# Nanobody variants against DNA-directed RNA polymerase subunit K

The target is DNA-directed RNA polymerase subunit K from the TACK group.

Target sequence: MVRRAKRRKSKLSEGDLLGPKRLTKYERTRIIAFRAQQIAAGSPLFLKDDEIPEGVTDPVELAELELKLGRIPVKIVRRVLNRQVILDLDELID

Starting nanobody sequence: EVQLVESGGGLVQPGGSLRLSCAASRFTLSDYLMYWVRQAPGKGLEWVSEINPDDGSTKYPDSVKGRFTISRDNAKNTLYLQMNSLRPEDTAVYYCAATDVDFGIIIRFFNDYRGQGTLVTVSS

Co-folded model of the target and the binder:
Amino acid sequence: MVRRAKRRKSKLSEGDLLGPKRLTKYERTRIIAFRAQQIAAGSPLFLKDDEIPEGVTDPVELAELELKLGRIPVKIVRRVLNRQVILDLDELID
Amino acid sequence: EVQLVESGGGLVQPGGSLRLSCAASRFTLSDYLMYWVRQAPGKGLEWVSEINPDDGSTKYPDSVKGRFTISRDNAKNTLYLQMNSLRPEDTAVYYCAATDVDFGIIIRFFNDYRGQGTLVTVSS
């Protein structure tokens, strides 16, 4: 992937990421939904006890907090035609 | 049915080396995000290496970087973990794992295929 980016005249975000250097709204929604489902099924949280606001038990709210704090060990797969990249969350967040 | 079978574990002295193998059946290993996780006694799962199915690039956490090397042999459909400079804290059951990248979202330790593990004991 990096070698292909050198051949694309200065299209900084397009070639290496197959998309914007941020989570898209669709990607964010999918991460939260998938993670909330795991939490509802009894998955341990990726949060410390002091990071959980008092009274917050809803799996969706917990998943949103995990994502906001960058704690979900998630990878995003992007595909355009026959090209694919597998990205870590920290590659998309500045 | 997807199967992963780990082998190569054993007892080794600190500073020693081991190579773990993971034979995959019923799927093409090079199409999956392959990785190794370990579980030390009384602890949770810790990711220790991964190899990108597309370009073969590898990633490691700081705890093993420079000592462990993940690799694959696509012709044999086998994943390897070369472990050098082993320390007592590397003692764990080691699992190879595969995650289907077609879903578009991958969260490690959930919804992956894993084998039964192979025990590595590092003790003097």

All structures and outcomes described here are computed predictions that have not been verified by measurement.

## CDR2 and the flanks of CDR3

The first candidate mutates the binder's aspartate 55 to proline in CDR2 and valine 101 to serine in CDR3 (numbered sequentially along each chain). It ranks worse than the starting design, which remains the baseline. Asp55 has no stable target contact, whereas Val101 rests against target Ile86 and hydrogen-bonds through its backbone to target Arg79. The variant cannot be placed reliably, so lost nonpolar packing and a proline-distorted loop are only possible explanations.

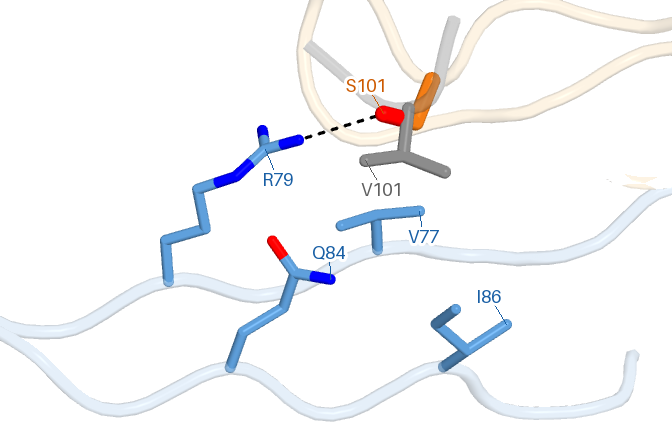
Valine 101 to serine near target Val77, Arg79, Gln84 and Ile86, with the old side chain gray, the new one orange and target residues blue. Only one of the repeated predictions is pictured each time, with dashes for its possible hydrogen bonds; the discussion ignores those that don't recur across predictions.

Mutating aspartate 102 to serine and arginine 108 to serine, both in CDR3, is predicted to be deleterious. In the baseline, Asp102 forms a salt bridge with target Arg79, and Arg108 forms another with target Asp88 while pairing its backbone with target Pro73. Serine supplies neither charge and little packing surface, but the binding mode is too uncertain to show what matters.

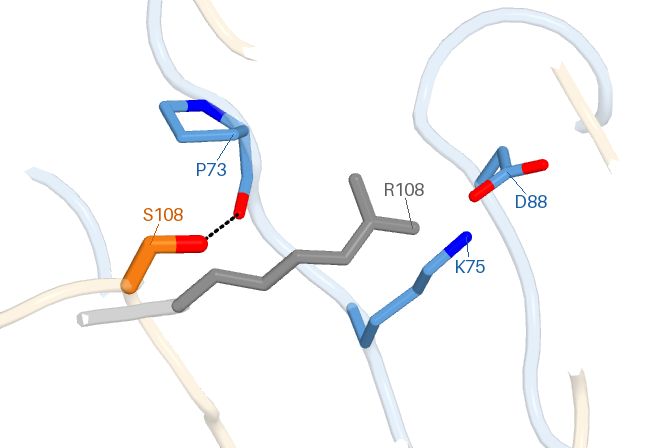
Arginine 108 to serine beside target Pro73, Lys75 and Asp88.

Asparagine 52 to serine in CDR2, combined with asparagine 111 to isoleucine in CDR3, also ranks worse. Asn52 only grazes target Ile86, and Asn111 lies against the target's helical Phe34. Isoleucine might seem to suit an aromatic neighbour, but no dependable pose emerges, and the old contacts do not explain the result.

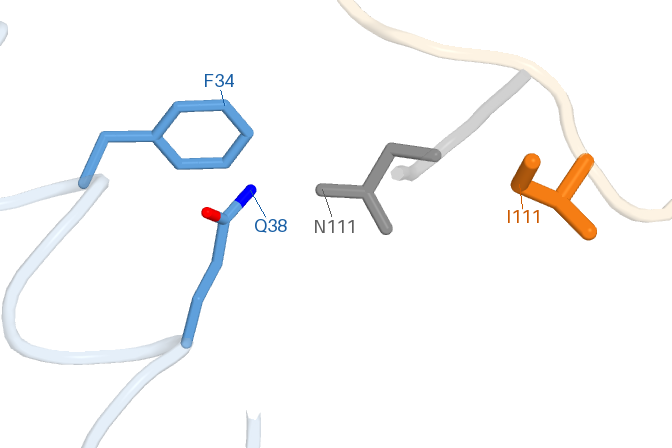
Asparagine 111 to isoleucine, overlaid on the baseline pose near target Phe34 and Gln38.

## The centre of CDR3

The next candidate carries phenylalanine 103 to aspartate, isoleucine 107 to leucine and phenylalanine 110 to valine, and is expected to reduce affinity. Phe103 bonds to target Arg30 through its backbone. Ile107 nestles between the target's helical Phe34, Arg35 and Gln38 and its Ile72, Pro73 and Val74, while Phe110 covers target Gln38 and Ser43. Reshaping one hydrophobic side chain and shrinking another may loosen this fit, although the variant's position is unresolved.

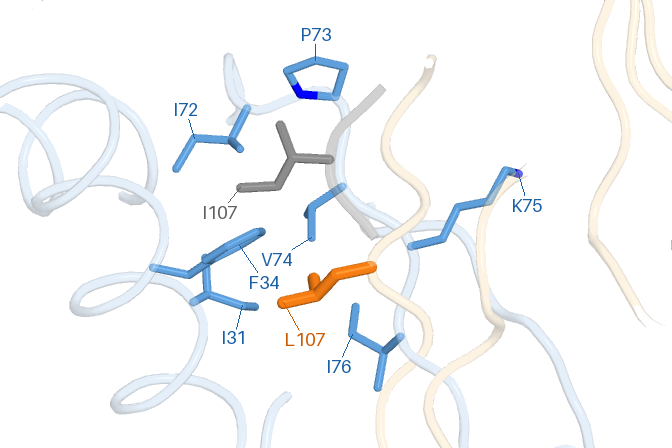
Isoleucine 107 to leucine, overlaid on the baseline pose among target Ile31, Phe34 and Ile72 through Ile76.

With isoleucine 106 to tryptophan and asparagine 111 to glycine, the design ranks worse. Ile106 pairs its backbone with that of Lys75 in a target strand. A bulky indole could disturb this pairing, and glycine removes the side chain that meets target Phe34. Neither possibility can be checked, since the complex is not modelled with confidence.

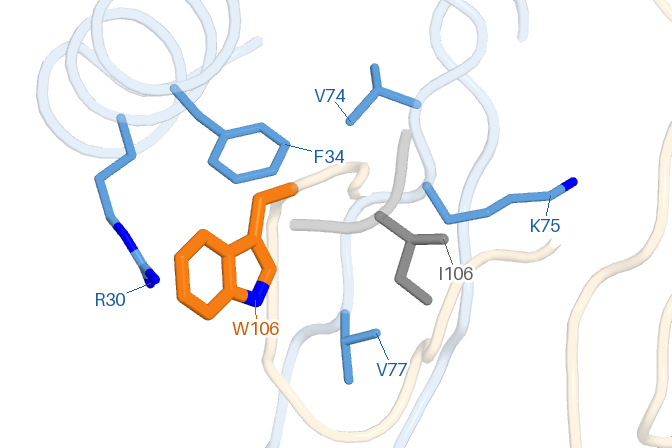
Isoleucine 106 to tryptophan near target Arg30, Phe34, Val74, Lys75 and Val77.

Phenylalanine 103 to aspartate, now paired with glycine 104 to aspartate, ranks far better and becomes the baseline. Previously these positions contribute through their backbones alone; now both carboxylates form salt bridges with the target's helical Arg30. Asp104 retains the backbone pairing with target Val77, and the backbone of Asp103 bonds to target Arg79.

Elsewhere, the binder's Arg108, Phe109 and Phe110 gain packing against target Lys75, Pro73 and Phe46, respectively, while Asp102 loses its salt bridge. Complementing the charge of target Arg30 plausibly anchors the loop, though this candidate cannot divide the credit between the new aspartates.

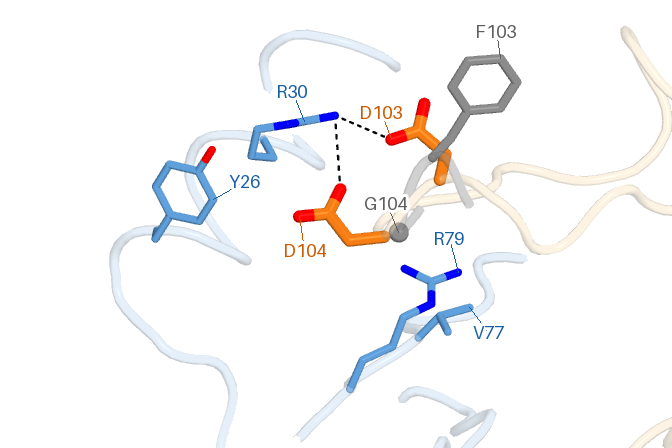
Glycine 104 to aspartate and phenylalanine 103 to aspartate, with target Tyr26, Arg30, Val77 and Arg79.

On this background, aspartate 102 to asparagine with aspartate 103 to arginine is predicted to be beneficial, and both are carried forward. Position 102 goes from a backbone hydrogen bond with target Arg79 to a marginal contact. Arg103 keeps its own backbone bond to that residue but gives up the bridge to target Arg30, which suggests that Asp104 is a sufficient acidic partner.

Further along, Ile106 gains packing with target Val77, and Arg108 trades packing on target Lys75 for contact with target Pro73 and a bridge to target Asp88. Ile105 and Ile107 lose target Ile76 and Gln38, respectively. These mixed shifts offer no clear cause for the improvement.

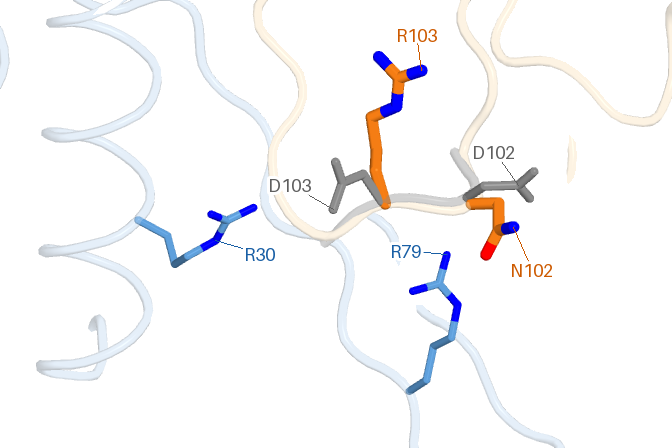
Aspartate 103 to arginine and aspartate 102 to asparagine beside target Arg30 and Arg79.

## Contacts around target Lys75 and the neighbouring helix

Leucine 33 to tyrosine in CDR1, together with arginine 103 to asparagine in CDR3, is predicted to be strongly deleterious. Leu33 leans on target Lys75, whereas Arg103 makes a backbone bond that asparagine could in principle preserve. Crowding by the larger tyrosine is therefore a reasonable inference, but there is no trustworthy pose to confirm it.

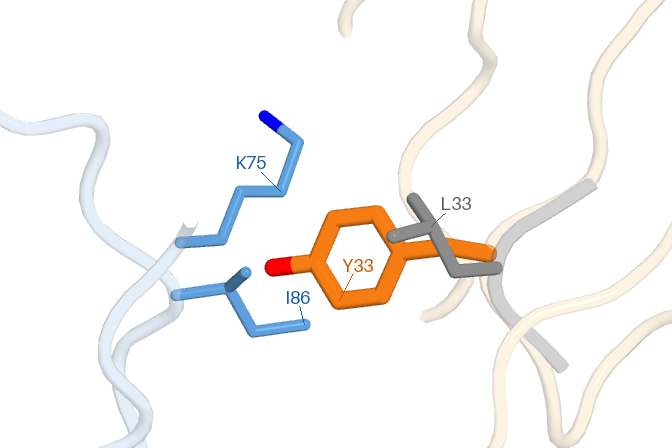
Leucine 33 to tyrosine, overlaid on the baseline pose near target Lys75 and Ile86.

A candidate combining leucine 33 to methionine with the CDR3 mutations isoleucine 105 to methionine and arginine 108 to asparagine ranks far worse. In the baseline, Leu33 meets target Lys75, Ile105 sits against target Arg30, Ile31 and Phe34, and Arg108 engages target Pro73 and Asp88. The variant has no well-defined placement. Flexible methionines may fill these sites less snugly than branched residues, and asparagine offers little nonpolar surface.

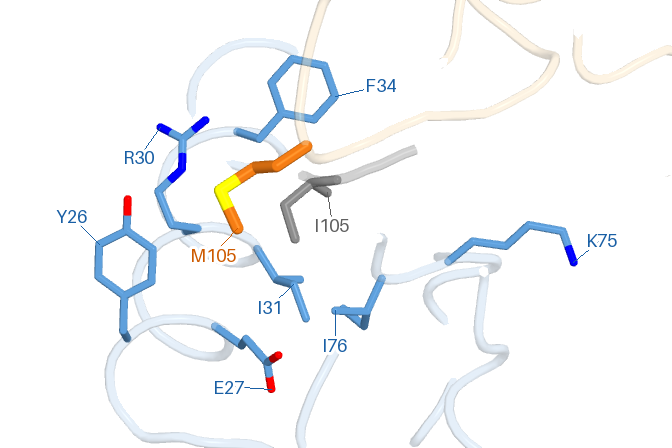
Isoleucine 105 to methionine, overlaid on the baseline pose with target residues including Arg30, Ile31, Phe34 and Ile76.

Aspartate 104 to isoleucine and phenylalanine 110 to valine are together expected to reduce affinity sharply. Isoleucine cannot form the salt bridge with target Arg30, and valine has less reach toward target Gln38 than the ring it replaces. Either loss could explain why this candidate finds no convincing binding mode.

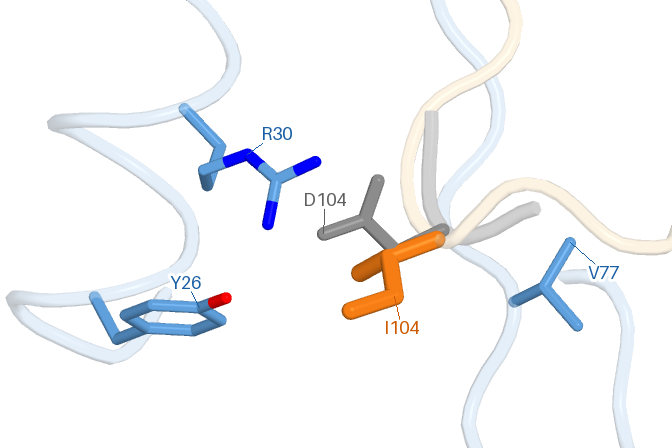
Aspartate 104 to isoleucine near target Tyr26, Arg30 and Val77.

Mutating glutamate 50 to aspartate in CDR2 and phenylalanine 110 to tyrosine in CDR3 gives a design that ranks worse. Like the glutamate, Asp50 bridges to target Lys75 while lying near the similarly charged target Asp88, and Tyr110 still contacts target Gln38.

The differences appear elsewhere. Arg103 loses its backbone bond to target Arg79 and Ile107 its packing on target Pro73, while Asn52 gains packing on target Ile86 and Arg108 a hydrogen bond to the backbone of target Pro73. A small shift of the loops may be responsible, as the mutated residues' own contacts do not account for the decline.

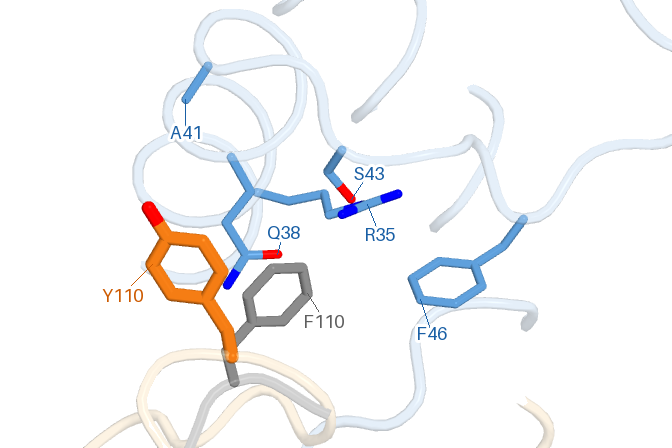
Phenylalanine 110 to tyrosine among target Arg35, Gln38, Ala41, Ser43 and Phe46.

Aspartate 104 to valine with isoleucine 105 to glutamine ranks far worse. The pair removes the charge facing target Arg30 and introduces a polar amide where the baseline meets the target's hydrophobic Ile31 and Phe34. Both changes plausibly weaken the modelled hold on the helix, though the new contacts cannot be assigned.

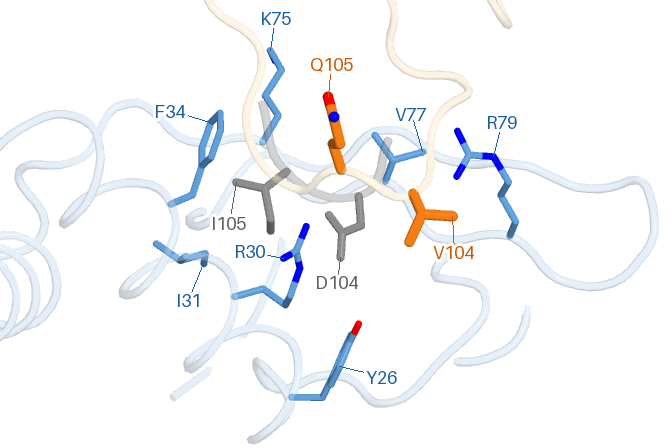
Isoleucine 105 to glutamine and aspartate 104 to valine, overlaid on the baseline pose near target Arg30, Ile31, Phe34 and Val77.

## The target's strands and the rim of the interface

Aspartate 54 to phenylalanine in CDR2, with asparagine 102 to aspartate and arginine 108 to leucine in CDR3, is predicted to be beneficial, and all three enter the baseline. Where Asp54 hydrogen-bonds to target Gln84, Phe54 spreads across the target's strand residues Val77, Gln84 and Ile86. Leu108 forfeits the bridge to target Asp88 but keeps the backbone pairing and packing with target Pro73. It also lies against target Lys75 without bringing a like charge. Asp102, like the asparagine, only brushes target Arg79.

Asp104, Ile105 and Phe110 gain packing with target Arg30, Ile76 and Pro44, respectively, while Val101 loses target Ile86 and Arg103 its bond to target Arg79. Broader nonpolar contact and reduced repulsion probably outweigh the losses, although no mutation is tested alone.

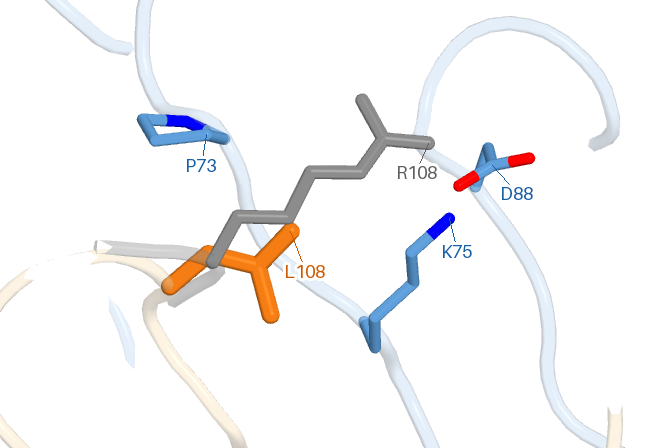
Arginine 108 to leucine beside target Pro73, Lys75 and Asp88.

Arginine 103 to tryptophan with aspartate 104 to isoleucine is expected to reduce affinity greatly. Position 103 is peripheral with either side chain, skimming target Val77 and, as tryptophan, also target Arg79. Ile104 preserves the backbone pairing with target Val77 but loses both the salt bridge and the packing with target Arg30, and Phe110 slips off target Pro44. Because the pose survives, this is the clearest indication that the Asp104 side chain matters, though a cost from tryptophan cannot be excluded.

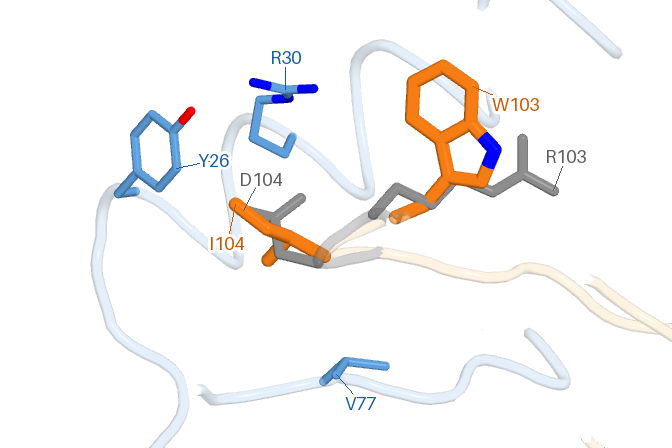
Aspartate 104 to isoleucine and arginine 103 to tryptophan near target Tyr26, Arg30 and Val77.

The candidate bearing phenylalanine 54 to tyrosine and lysine 59 to tyrosine in CDR2, plus phenylalanine 110 to histidine in CDR3, ranks far worse. Although close to the positive target Lys75, Lys59 forms salt bridges with target Asp88 and Glu91 that tyrosine cannot replace. The other mutations add polarity to rings that cover target Val77, Gln84 and Ile86, and target Gln38, Pro44 and Phe46. With the variant's placement uncertain, any of these changes may contribute.

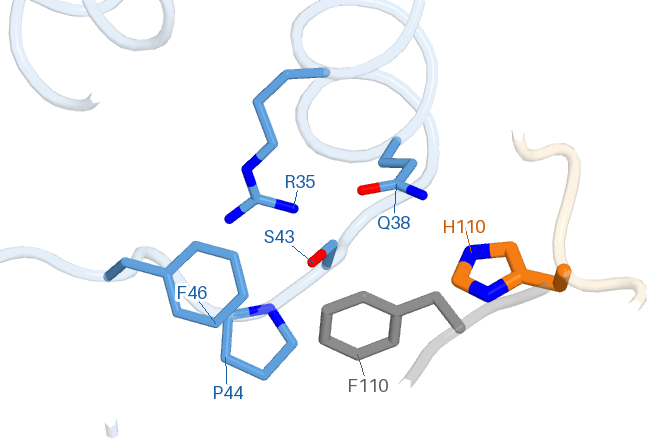
Phenylalanine 110 to histidine, overlaid on the baseline pose among target Arg35, Gln38, Ser43, Pro44 and Phe46.

Valine 101 to phenylalanine and isoleucine 105 to tyrosine, both in CDR3, are predicted to be strongly deleterious as a pair. Val101 supplies a backbone bond to target Arg79, and Ile105 fits between target Ile31, Phe34 and Ile76. No reliable complex is obtained, perhaps because aromatic rings are too large to let the loop lie along the target strand.

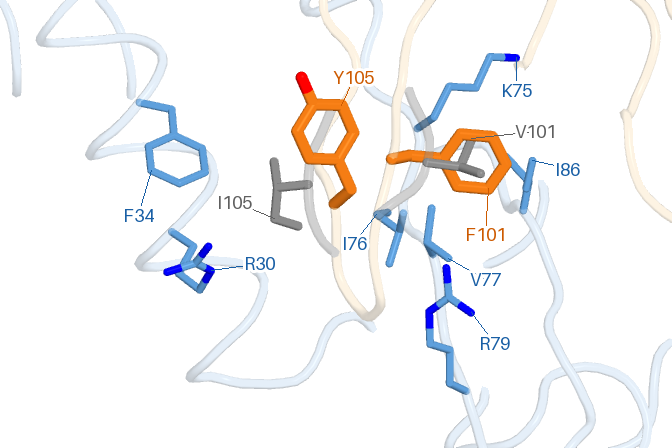
Isoleucine 105 to tyrosine and valine 101 to phenylalanine, overlaid on the baseline pose near target Arg30, Phe34, Ile76, Arg79 and Ile86.

## The interface as a whole

The best design carries aspartate 54 to phenylalanine, phenylalanine 103 to arginine, glycine 104 to aspartate and arginine 108 to leucine, with position 102 back at its original aspartate. It ranks far better than the start, and its interface is predicted with confidence.

Final sequence: EVQLVESGGGLVQPGGSLRLSCAASRFTLSDYLMYWVRQAPGKGLEWVSEINPFDGSTKYPDSVKGRFTISRDNAKNTLYLQMNSLRPEDTAVYYCAATDVDRDIIILFFNDYRGQGTLVTVSS

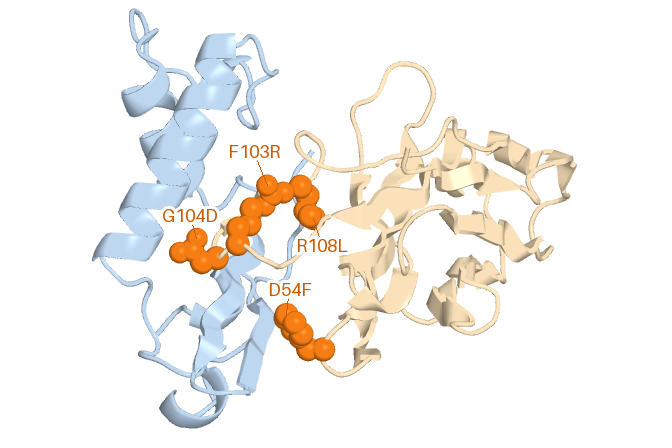
The final complex, with the target pale blue, the binder pale orange and side chains that differ from the start as orange spheres.

The predictions favor a CDR3 that runs along the target strand, pairing the backbones of binder positions 104, 106 and 108 with target Val77, Lys75 and Pro73. On this frame they favor aspartate at 104 opposite target Arg30, branched hydrophobic isoleucines at 105 and 107 between helix and strand, and leucine at 108 beside target Lys75. Phenylalanines at 109 and 110 cover the patch around target Phe46. In CDR2, the preferred arrangement is a nonpolar ring at 54 over target Val77 and Ile86, glutamate at 50 facing target Lys75, and lysine at 59 facing target Asp88 and Glu91. Salt bridges from binder positions 102 and 103 appear dispensable.

Because every candidate combines mutations, these preferences remain inferences. The predictions disfavor candidates with a hydrophobic residue at 104, a flexible, polar or aromatic one at 105, or a small polar one at 108, as well as all those tested that replace the binder's Leu33 or Phe110.